Scientist: The target is a phage envelope protein: MFTIEQIKAAHSKVKSGADFPAYIQDIKSLGVTFYKTYVTDGHTDYYGPNDYKKSSISSHEAILINDQCETEQFKAALKAHQNGQSDYSTFITMSAKLGIEKWTVCMDKMTCTYFDKKGKAILVEEIPH

The starting binder is a nanobody: QVQLQESGGGLVQAGGSLRLSCTTSGFTDPFYLLSWFRQAPGEEREFVGAINYGSGSTDYADSVKGRFTISRDNAKNTFYLQMNSLKTEDTAVYYCARESYGYYALVIDVWGQGTQVTVSS

Folding the sequences together gives this model.
Amino acid sequence: MFTIEQIKAAHSKVKSGADFPAYIQDIKSLGVTFYKTYVTDGHTDYYGPNDYKKSSISSHEAILINDQCETEQFKAALKAHQNGQSDYSTFITMSAKLGIEKWTVCMDKMTCTYFDKKGKAILVEEIPH
Amino acid sequence: QVQLQESGGGLVQAGGSLRLSCTTSGFTDPFYLLSWFRQAPGEEREFVGAINYGSGSTDYADSVKGRFTISRDNAKNTFYLQMNSLKTEDTAVYYCARESYGYYALVIDVWGQGTQVTVSS
């Protein structure tokens, strides 16, 4: 089954967002079925069949996720980030302030779903493929 | 502008030690991992290890656990790869990298130029 080393090797080939679909196919071929990235500390949990799971280390110090989710403000912040108007550290801290706990990328559906702390799906995006 | 520069590569006998340095500049916040990768001729680039810039937590590839250690010196804007008990299969170009979150996943947003490590028998 896949290891974090294999995922990081595949990830090292990504030079820009244009390479992201190829990265998704690479880790899907390793057996990843979906992954969840957590806003609080930036770690990612990678899932495979039969409850198989591997986790990255955190990428930043823990930040507080607000209990109240501000859906429309989050959608605006995400759009601004995707348009290049904020860097990732700005986006992740704003996501926390606006009540987003995590997002899930599903390999089969090619979707990214953003969740609040209560597990409510706030936004579903289709990943270009 | 974020920049990374490796130094400290060279020729070393099997069983020996070597310390690589990665000097950083242009870092404005603590939201990244600092990582080492390596690439042998004709091989794909492989992960060696990473350190969380903020907390200092580390992770290592199985092939180097117990032999390699990543550390940092924030006063010098430098992080290090200490390589002990070197083997001929550790021969590669070693790269430092910054990992941060991009669209939907981690990305490496900055690579160093690489430094050659050659382990002779």

Where do they meet?

Colleague: With each chain numbered sequentially, the binder's CDR3 loop reaches target His11, Phe20, Gly42 and Tyr88. CDR1 and CDR2 lie along target Ile57 to Glu61, and the framework rests on the helix carrying target Lys8 and Ser12. All structures and binding outcomes here are computed, and none has been measured.

Scientist: With tryptophan in place of Tyr101 and aspartate in place of Tyr104, would the binder hold on more firmly?

Colleague: No, far less firmly, by prediction. In the parent, Tyr101 lies against target Thr37, Gly42, Ser59 and Tyr88, while Tyr104 meets target Phe20, Cys112 and Ile127. The variant has no reliable bound model. Crowding at 101 or burying a charge at 104 could be responsible.

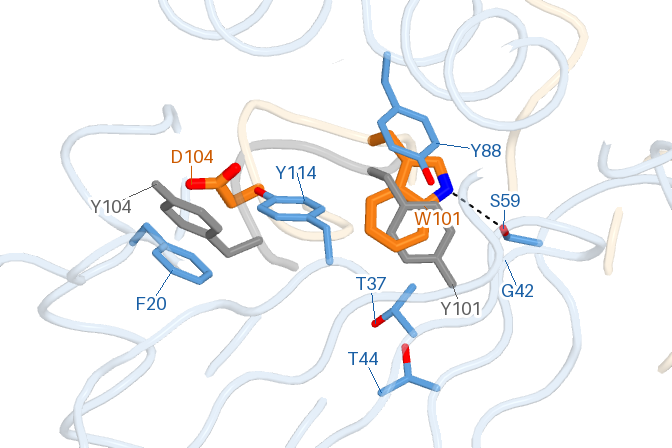
Aspartate at 104 and tryptophan at 101 near target Phe20 and Tyr88, with old side chains gray, new ones orange and target residues blue. The close-ups each come from a single predicted structure, whose polar contacts are dashed; some don't hold up in repeat predictions, and the text doesn't count them.

Scientist: Do valine in place of Gly54, lysine in place of Tyr101 and arginine in place of Ala105 cost us anything?

Colleague: Yes, predicted binding drops. Val54 gains contact with target Glu61, but Lys101 only grazes target Tyr88, and Arg105 finds no steady partner. Binder Tyr104 also loses its hydrogen bonds to target Tyr35 and Glu125. Flexible, charged side chains may suit this partly aromatic surface poorly.

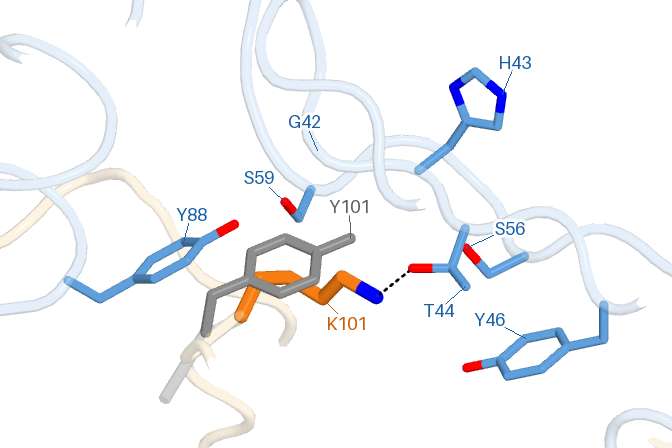
Lysine in place of Tyr101, near target Gly42, Ser59 and Tyr88.

Scientist: Is alanine in place of Leu33 a help, a hindrance or neither?

Colleague: A large predicted hindrance. Leu33 nestles against target Ile57 and Ser59, and with alanine the binder cannot be placed with confidence. Since nothing else changes, leucine's nonpolar bulk appears important, probably filling space that a methyl group cannot.

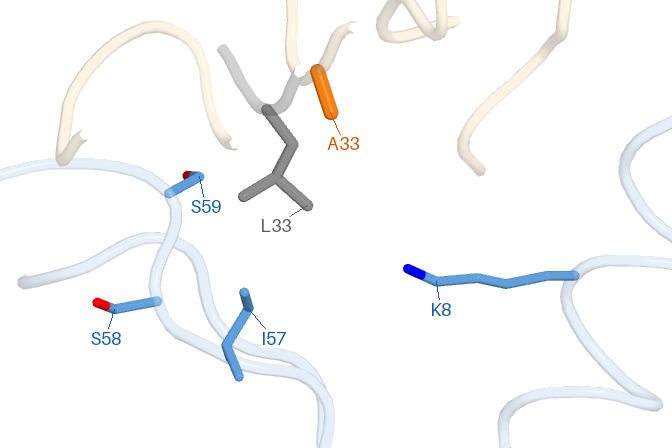
Alanine in place of Leu33, near target Ile57 and Ser59.

Scientist: Is phenylalanine in place of Leu106 expected to enhance or reduce affinity?

Colleague: It is expected to enhance it, and this variant becomes the parent. Phe106 keeps the backbone hydrogen bond to target His11 and adds packing against target Thr37, Gly42, Ser59 and Tyr88, so the ring seems to fill this spot better. Binder Tyr101 trades its hydrogen bond to target Gly42 for one to target Trp103.

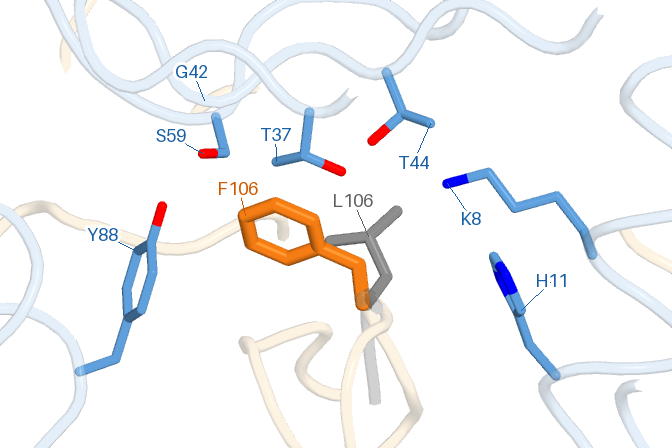
Phenylalanine in place of Leu106, near target His11, Gly42 and Tyr88.

Scientist: How would binding shift with serine in place of Tyr32 and valine in place of Leu33?

Colleague: It is predicted to weaken greatly. The parent's Tyr32 pairs backbone to backbone with target Ser59, beside the Leu33 contact, and the variant yields no trustworthy complex. That fits a need for leucine's reach, though losing the tyrosine ring may also unsettle the loop.

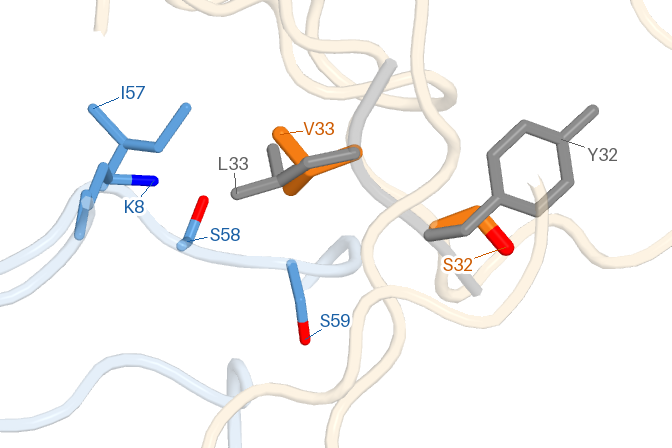
Valine at 33 and serine at 32, near target Ile57, Ser58 and Ser59.

Scientist: Would phenylalanine in place of Tyr101 and tyrosine in place of Phe106 give a firmer hold?

Colleague: No, the modelled hold is weaker. Without its hydroxyl, residue 101 loses the hydrogen bond to target Trp103, along with its packing there. Tyr106 bonds to the backbone of target Gly42 but no longer packs against target Thr37 or Tyr88. The new bond apparently does not repay those losses.

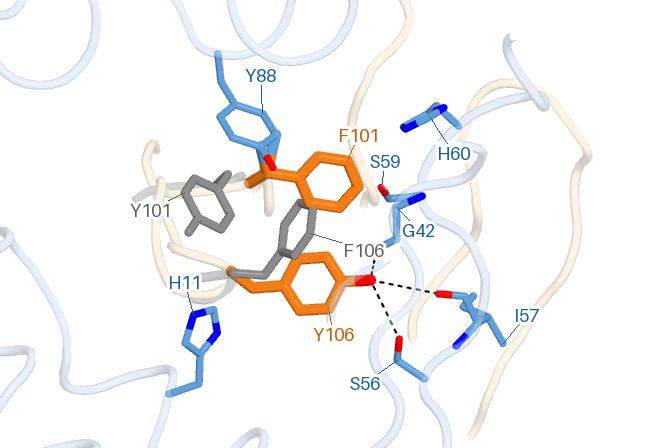
Tyrosine at 106 and phenylalanine at 101, near target His11, Gly42 and Tyr88.

Scientist: Is there a cost to leucine in place of Gly54, phenylalanine in place of Tyr103 and leucine in place of Phe106?

Colleague: Yes, a heavy one in predicted binding. The parent's Tyr103 rests on target Ser16, Gly17 and Phe20, and its Phe106 on the patch around target Tyr88. The variant's placement is too uncertain to read contacts from. The starting binder docks with Leu106, so that reversal alone seems an incomplete explanation.

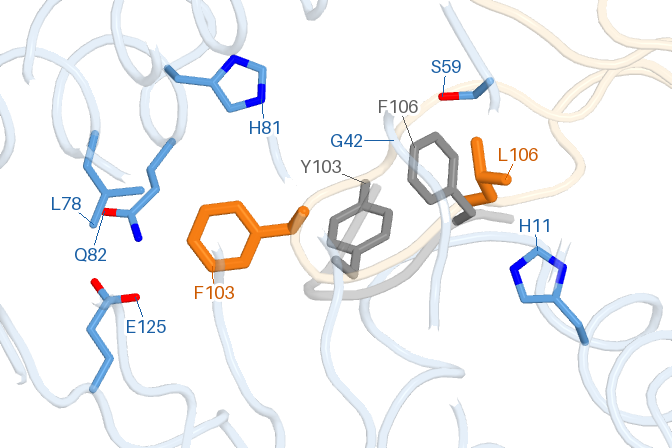
Leucine at 106 and phenylalanine at 103, with target His11, Gly42, Ser59 and Gln82.

Scientist: What is your verdict on proline in place of Ile108?

Colleague: Neither help nor hindrance in the prediction, so the parent stays. Ile108 only brushes the target, whereas proline settles against target His11 and Ser12. Binder Phe106 loses contact with target Gly42, which may offset that gain.

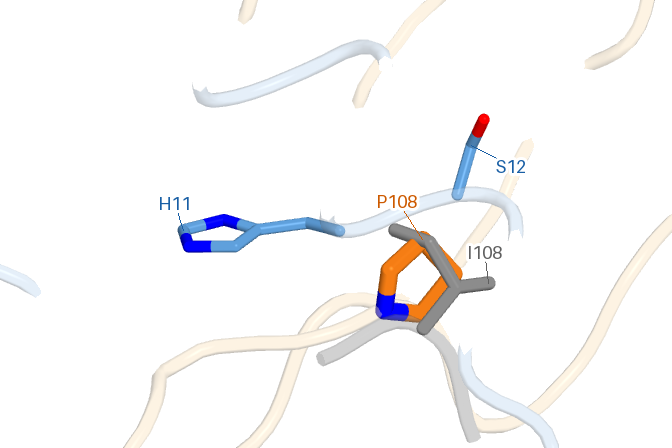
Proline in place of Ile108, near target His11 and Ser12.

Scientist: Should proline in place of Tyr101, with leucine in place of Ala105, raise or lower affinity?

Colleague: It is expected to lower it sharply. Pro101 still touches target Tyr88 but loses target Trp103, and residue 105 moves from target Tyr23 to Phe20. Binder Tyr103 leaves target Ser16 and Gly17 for His81 and Gln82, suggesting that the rigid proline or the larger leucine reshapes CDR3.

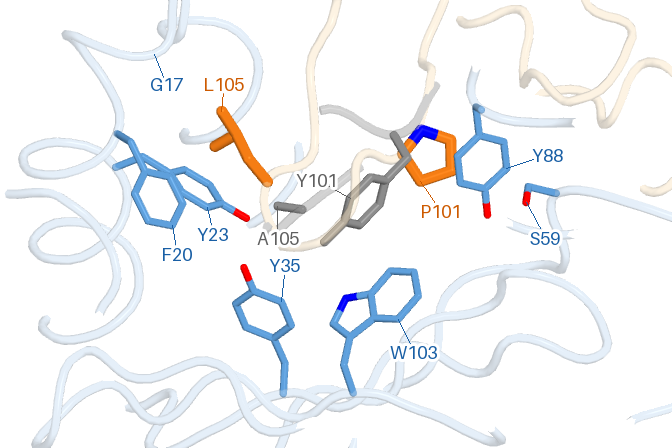
Proline at 101 and leucine at 105, near target Phe20, Tyr23, Tyr88 and Trp103.

Scientist: What happens to binding with glycine in place of Asn52 and histidine in place of Ser100?

Colleague: It is predicted to strengthen greatly, and both mutations join the parent. Asn52's hydrogen bonds to target Ser58 disappear, but binder Ser55 takes them over and binder Gly54 pairs with the backbone of target Ser59. Glycine may let CDR2 lie closer. Meanwhile His100 packs against target Tyr88, which serine hardly reaches, so either mutation could carry the gain.

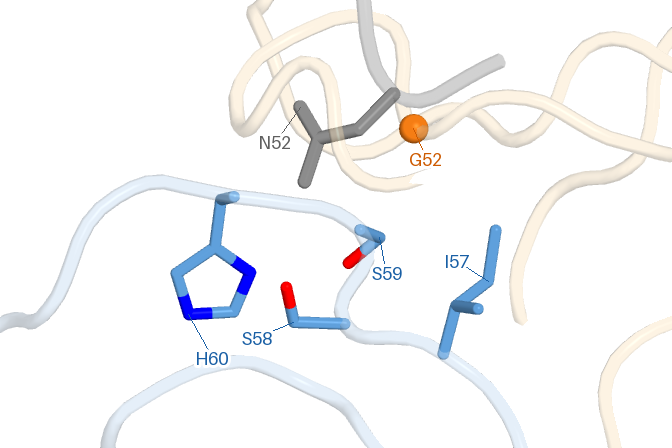
Glycine in place of Asn52, near target Ile57, Ser58 and Ser59.

Scientist: Would the binder grip more firmly with tyrosine in place of Ser55?

Colleague: No, the computed grip is about the same, and serine stays. Tyrosine gives up the hydrogen bonds to target Ser58 and Ser59, but lies against target Glu61 and bonds to the backbone of target Ala62. It looks like an even trade.

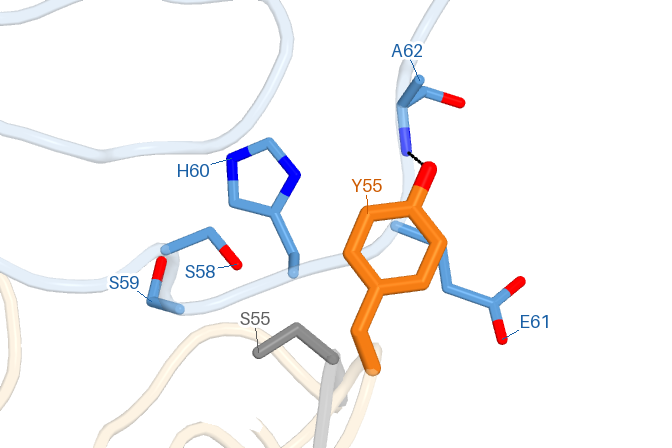
Tyrosine in place of Ser55, near target Ser58, Glu61 and Ala62.

Scientist: Do we lose anything with alanine in place of Tyr53, lysine in place of Gly102 and proline in place of Ile108?

Colleague: No, predicted binding improves, and all three are carried forward. Pro108 adds target His11 to the Ser12 contact, and binder Asp29 gains hydrogen bonds to the backbone of target Tyr88 and Ser89. Residues 53 and 102 make little or no contact before or after, and proline alone is neutral in an earlier parent, so the contacts single out no cause.

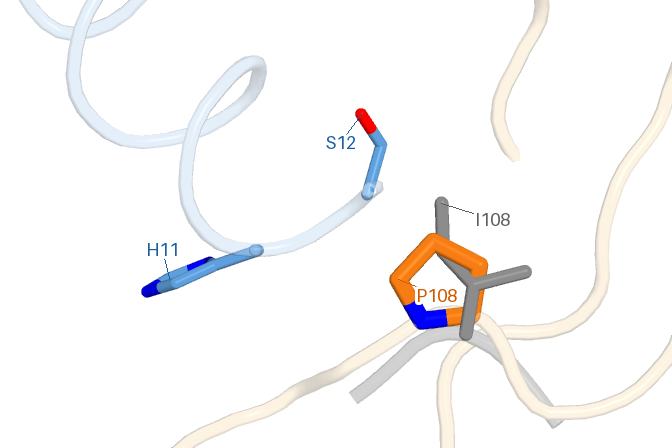
Proline in place of Ile108, beside target His11 and Ser12.

Scientist: Do phenylalanine in place of Tyr103 and aspartate in place of Val107 help or hinder?

Colleague: They hinder severely, in the prediction. Phe103 keeps its packing but loses the hydrogen bond to target Gly17. Asp107 bonds to target His11 but gives up valine's contact with target Val14, and framework contacts with target Glu5 and Ser12 are lost. A charge beside a nonpolar patch is a plausible cause, though it is not tested alone.

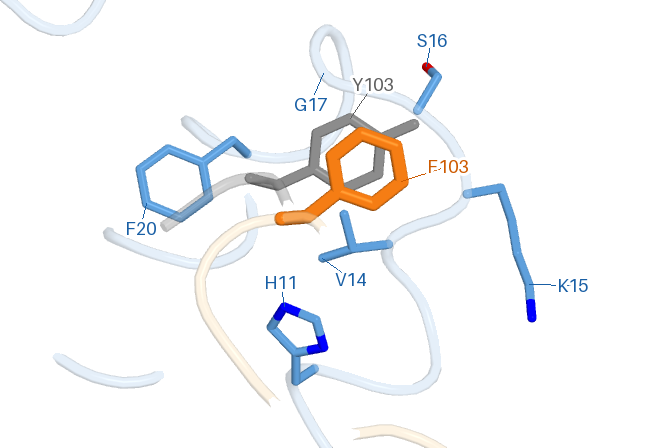
Phenylalanine in place of Tyr103, near target Val14, Ser16 and Gly17.

Scientist: Is aspartate in place of Tyr103 expected to enhance affinity or reduce it?

Colleague: It is expected to do neither, so tyrosine stays. Aspartate gives up target Val14, Ser16 and Gly17 and touches target Phe20 instead. The Gly17 hydrogen bond thus seems dispensable, which points further toward Asp107 in the previous variant.

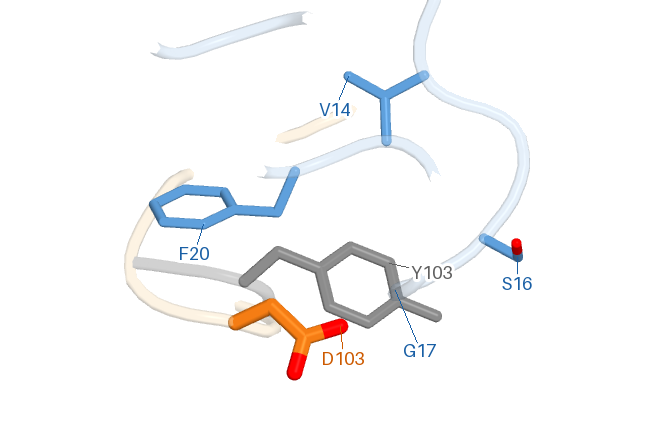
Aspartate in place of Tyr103, near target Gly17 and Phe20.

Scientist: How would binding move with asparagine in place of Ser55?

Colleague: It is predicted to stay level, leaving the parent unchanged. Asparagine keeps a hydrogen bond to target Ser58 but loses the one to its backbone, along with the packing on target Ser58 and His60. Those extra contacts seem to matter little.

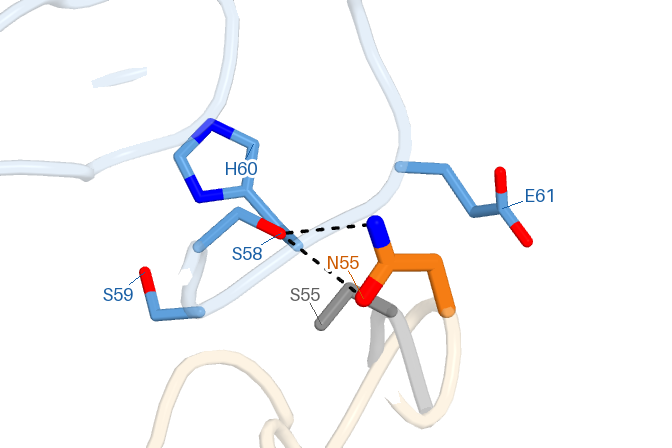
Asparagine in place of Ser55, near target Ser58 and His60.

Scientist: Would threonine in place of Ser55 hold the target more firmly?

Colleague: No, about as firmly in the model, so it is not kept. Threonine retains a hydroxyl and serine's hydrogen bonds to target Ser58. It also reaches target Glu61, while binder Ser57 loses its bond to target Ser58, perhaps cancelling any benefit.

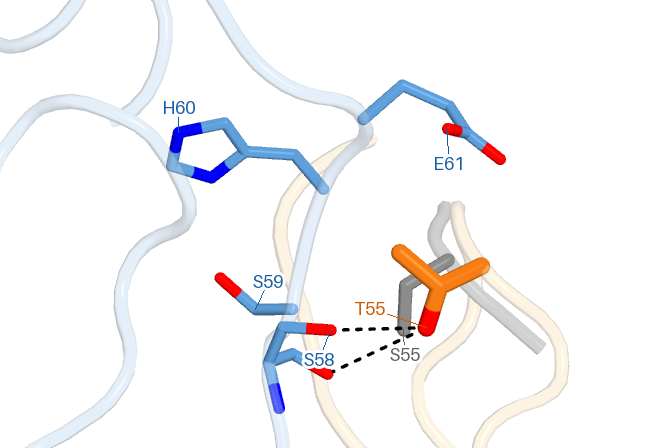
Threonine in place of Ser55, near target Ser58, His60 and Glu61.

Scientist: Do tyrosine in place of Phe106 and leucine in place of Pro108 cost any binding?

Colleague: No, predicted binding holds, and the parent stays. Tyr106 exchanges the bond to target His11 and packing on target Ser59 and Tyr88 for hydrogen bonds to target Gly42 and Ser59. Leu108 covers the same residues as proline. Tolerance of Tyr106 here hints that the earlier loss owes more to Phe101, although the parents differ.

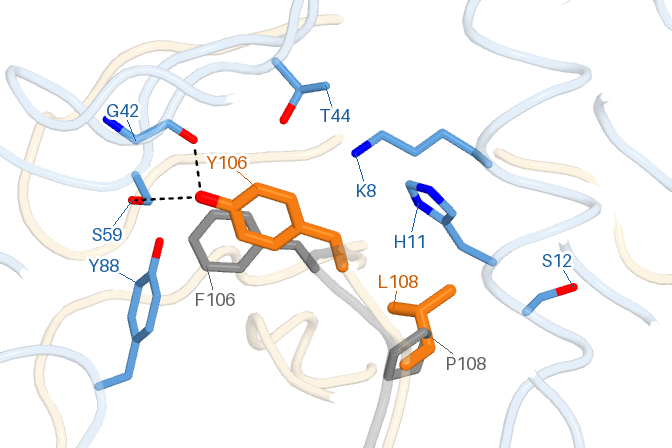
Tyrosine at 106 and leucine at 108, near target His11, Ser12, Gly42 and Ser59.

Scientist: Which variant is best overall?

Colleague: The one combining Gly52, Ala53, His100, Lys102, Phe106 and Pro108, which is predicted to bind far better than the start: QVQLQESGGGLVQAGGSLRLSCTTSGFTDPFYLLSWFRQAPGEEREFVGAIGAGSGSTDYADSVKGRFTISRDNAKNTFYLQMNSLKTEDTAVYYCAREHYKYYAFVPDVWGQGTQVTVSS

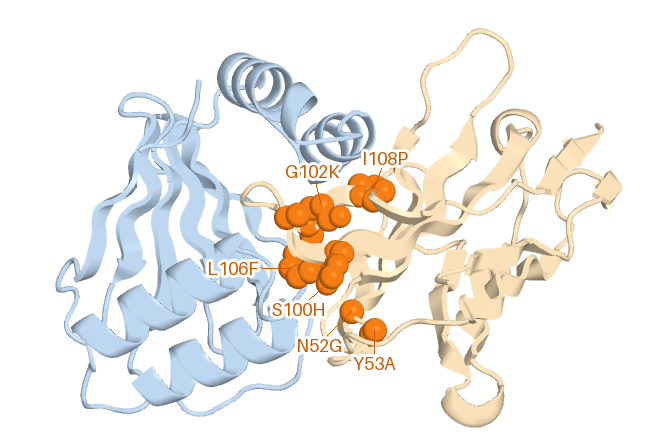
The final complex, with the target pale blue, the binder pale orange and side chains that differ from the start as orange spheres.

Scientist: So what does this target want from a binder?

Colleague: The predictions favor an aromatic CDR3: Tyr101 bonding to target Trp103, a ring at 106 near target Ser59 and Tyr88, and Tyr104, though never mutated alone, against target Phe20 and Glu125. They also favor leucine at 33 against target Ile57, and probably a nonpolar residue at 107 beside target Val14. Gly52 and His100 are favored as a pair, with CDR2 bonding along target Ser58 and Ser59.

Binder positions 55, 103 and 108 tolerate quite different side chains. What the predictions disfavor is shortening Leu33 and, judging from combined mutations, replacing Tyr101 or putting a charge at 104 or 107.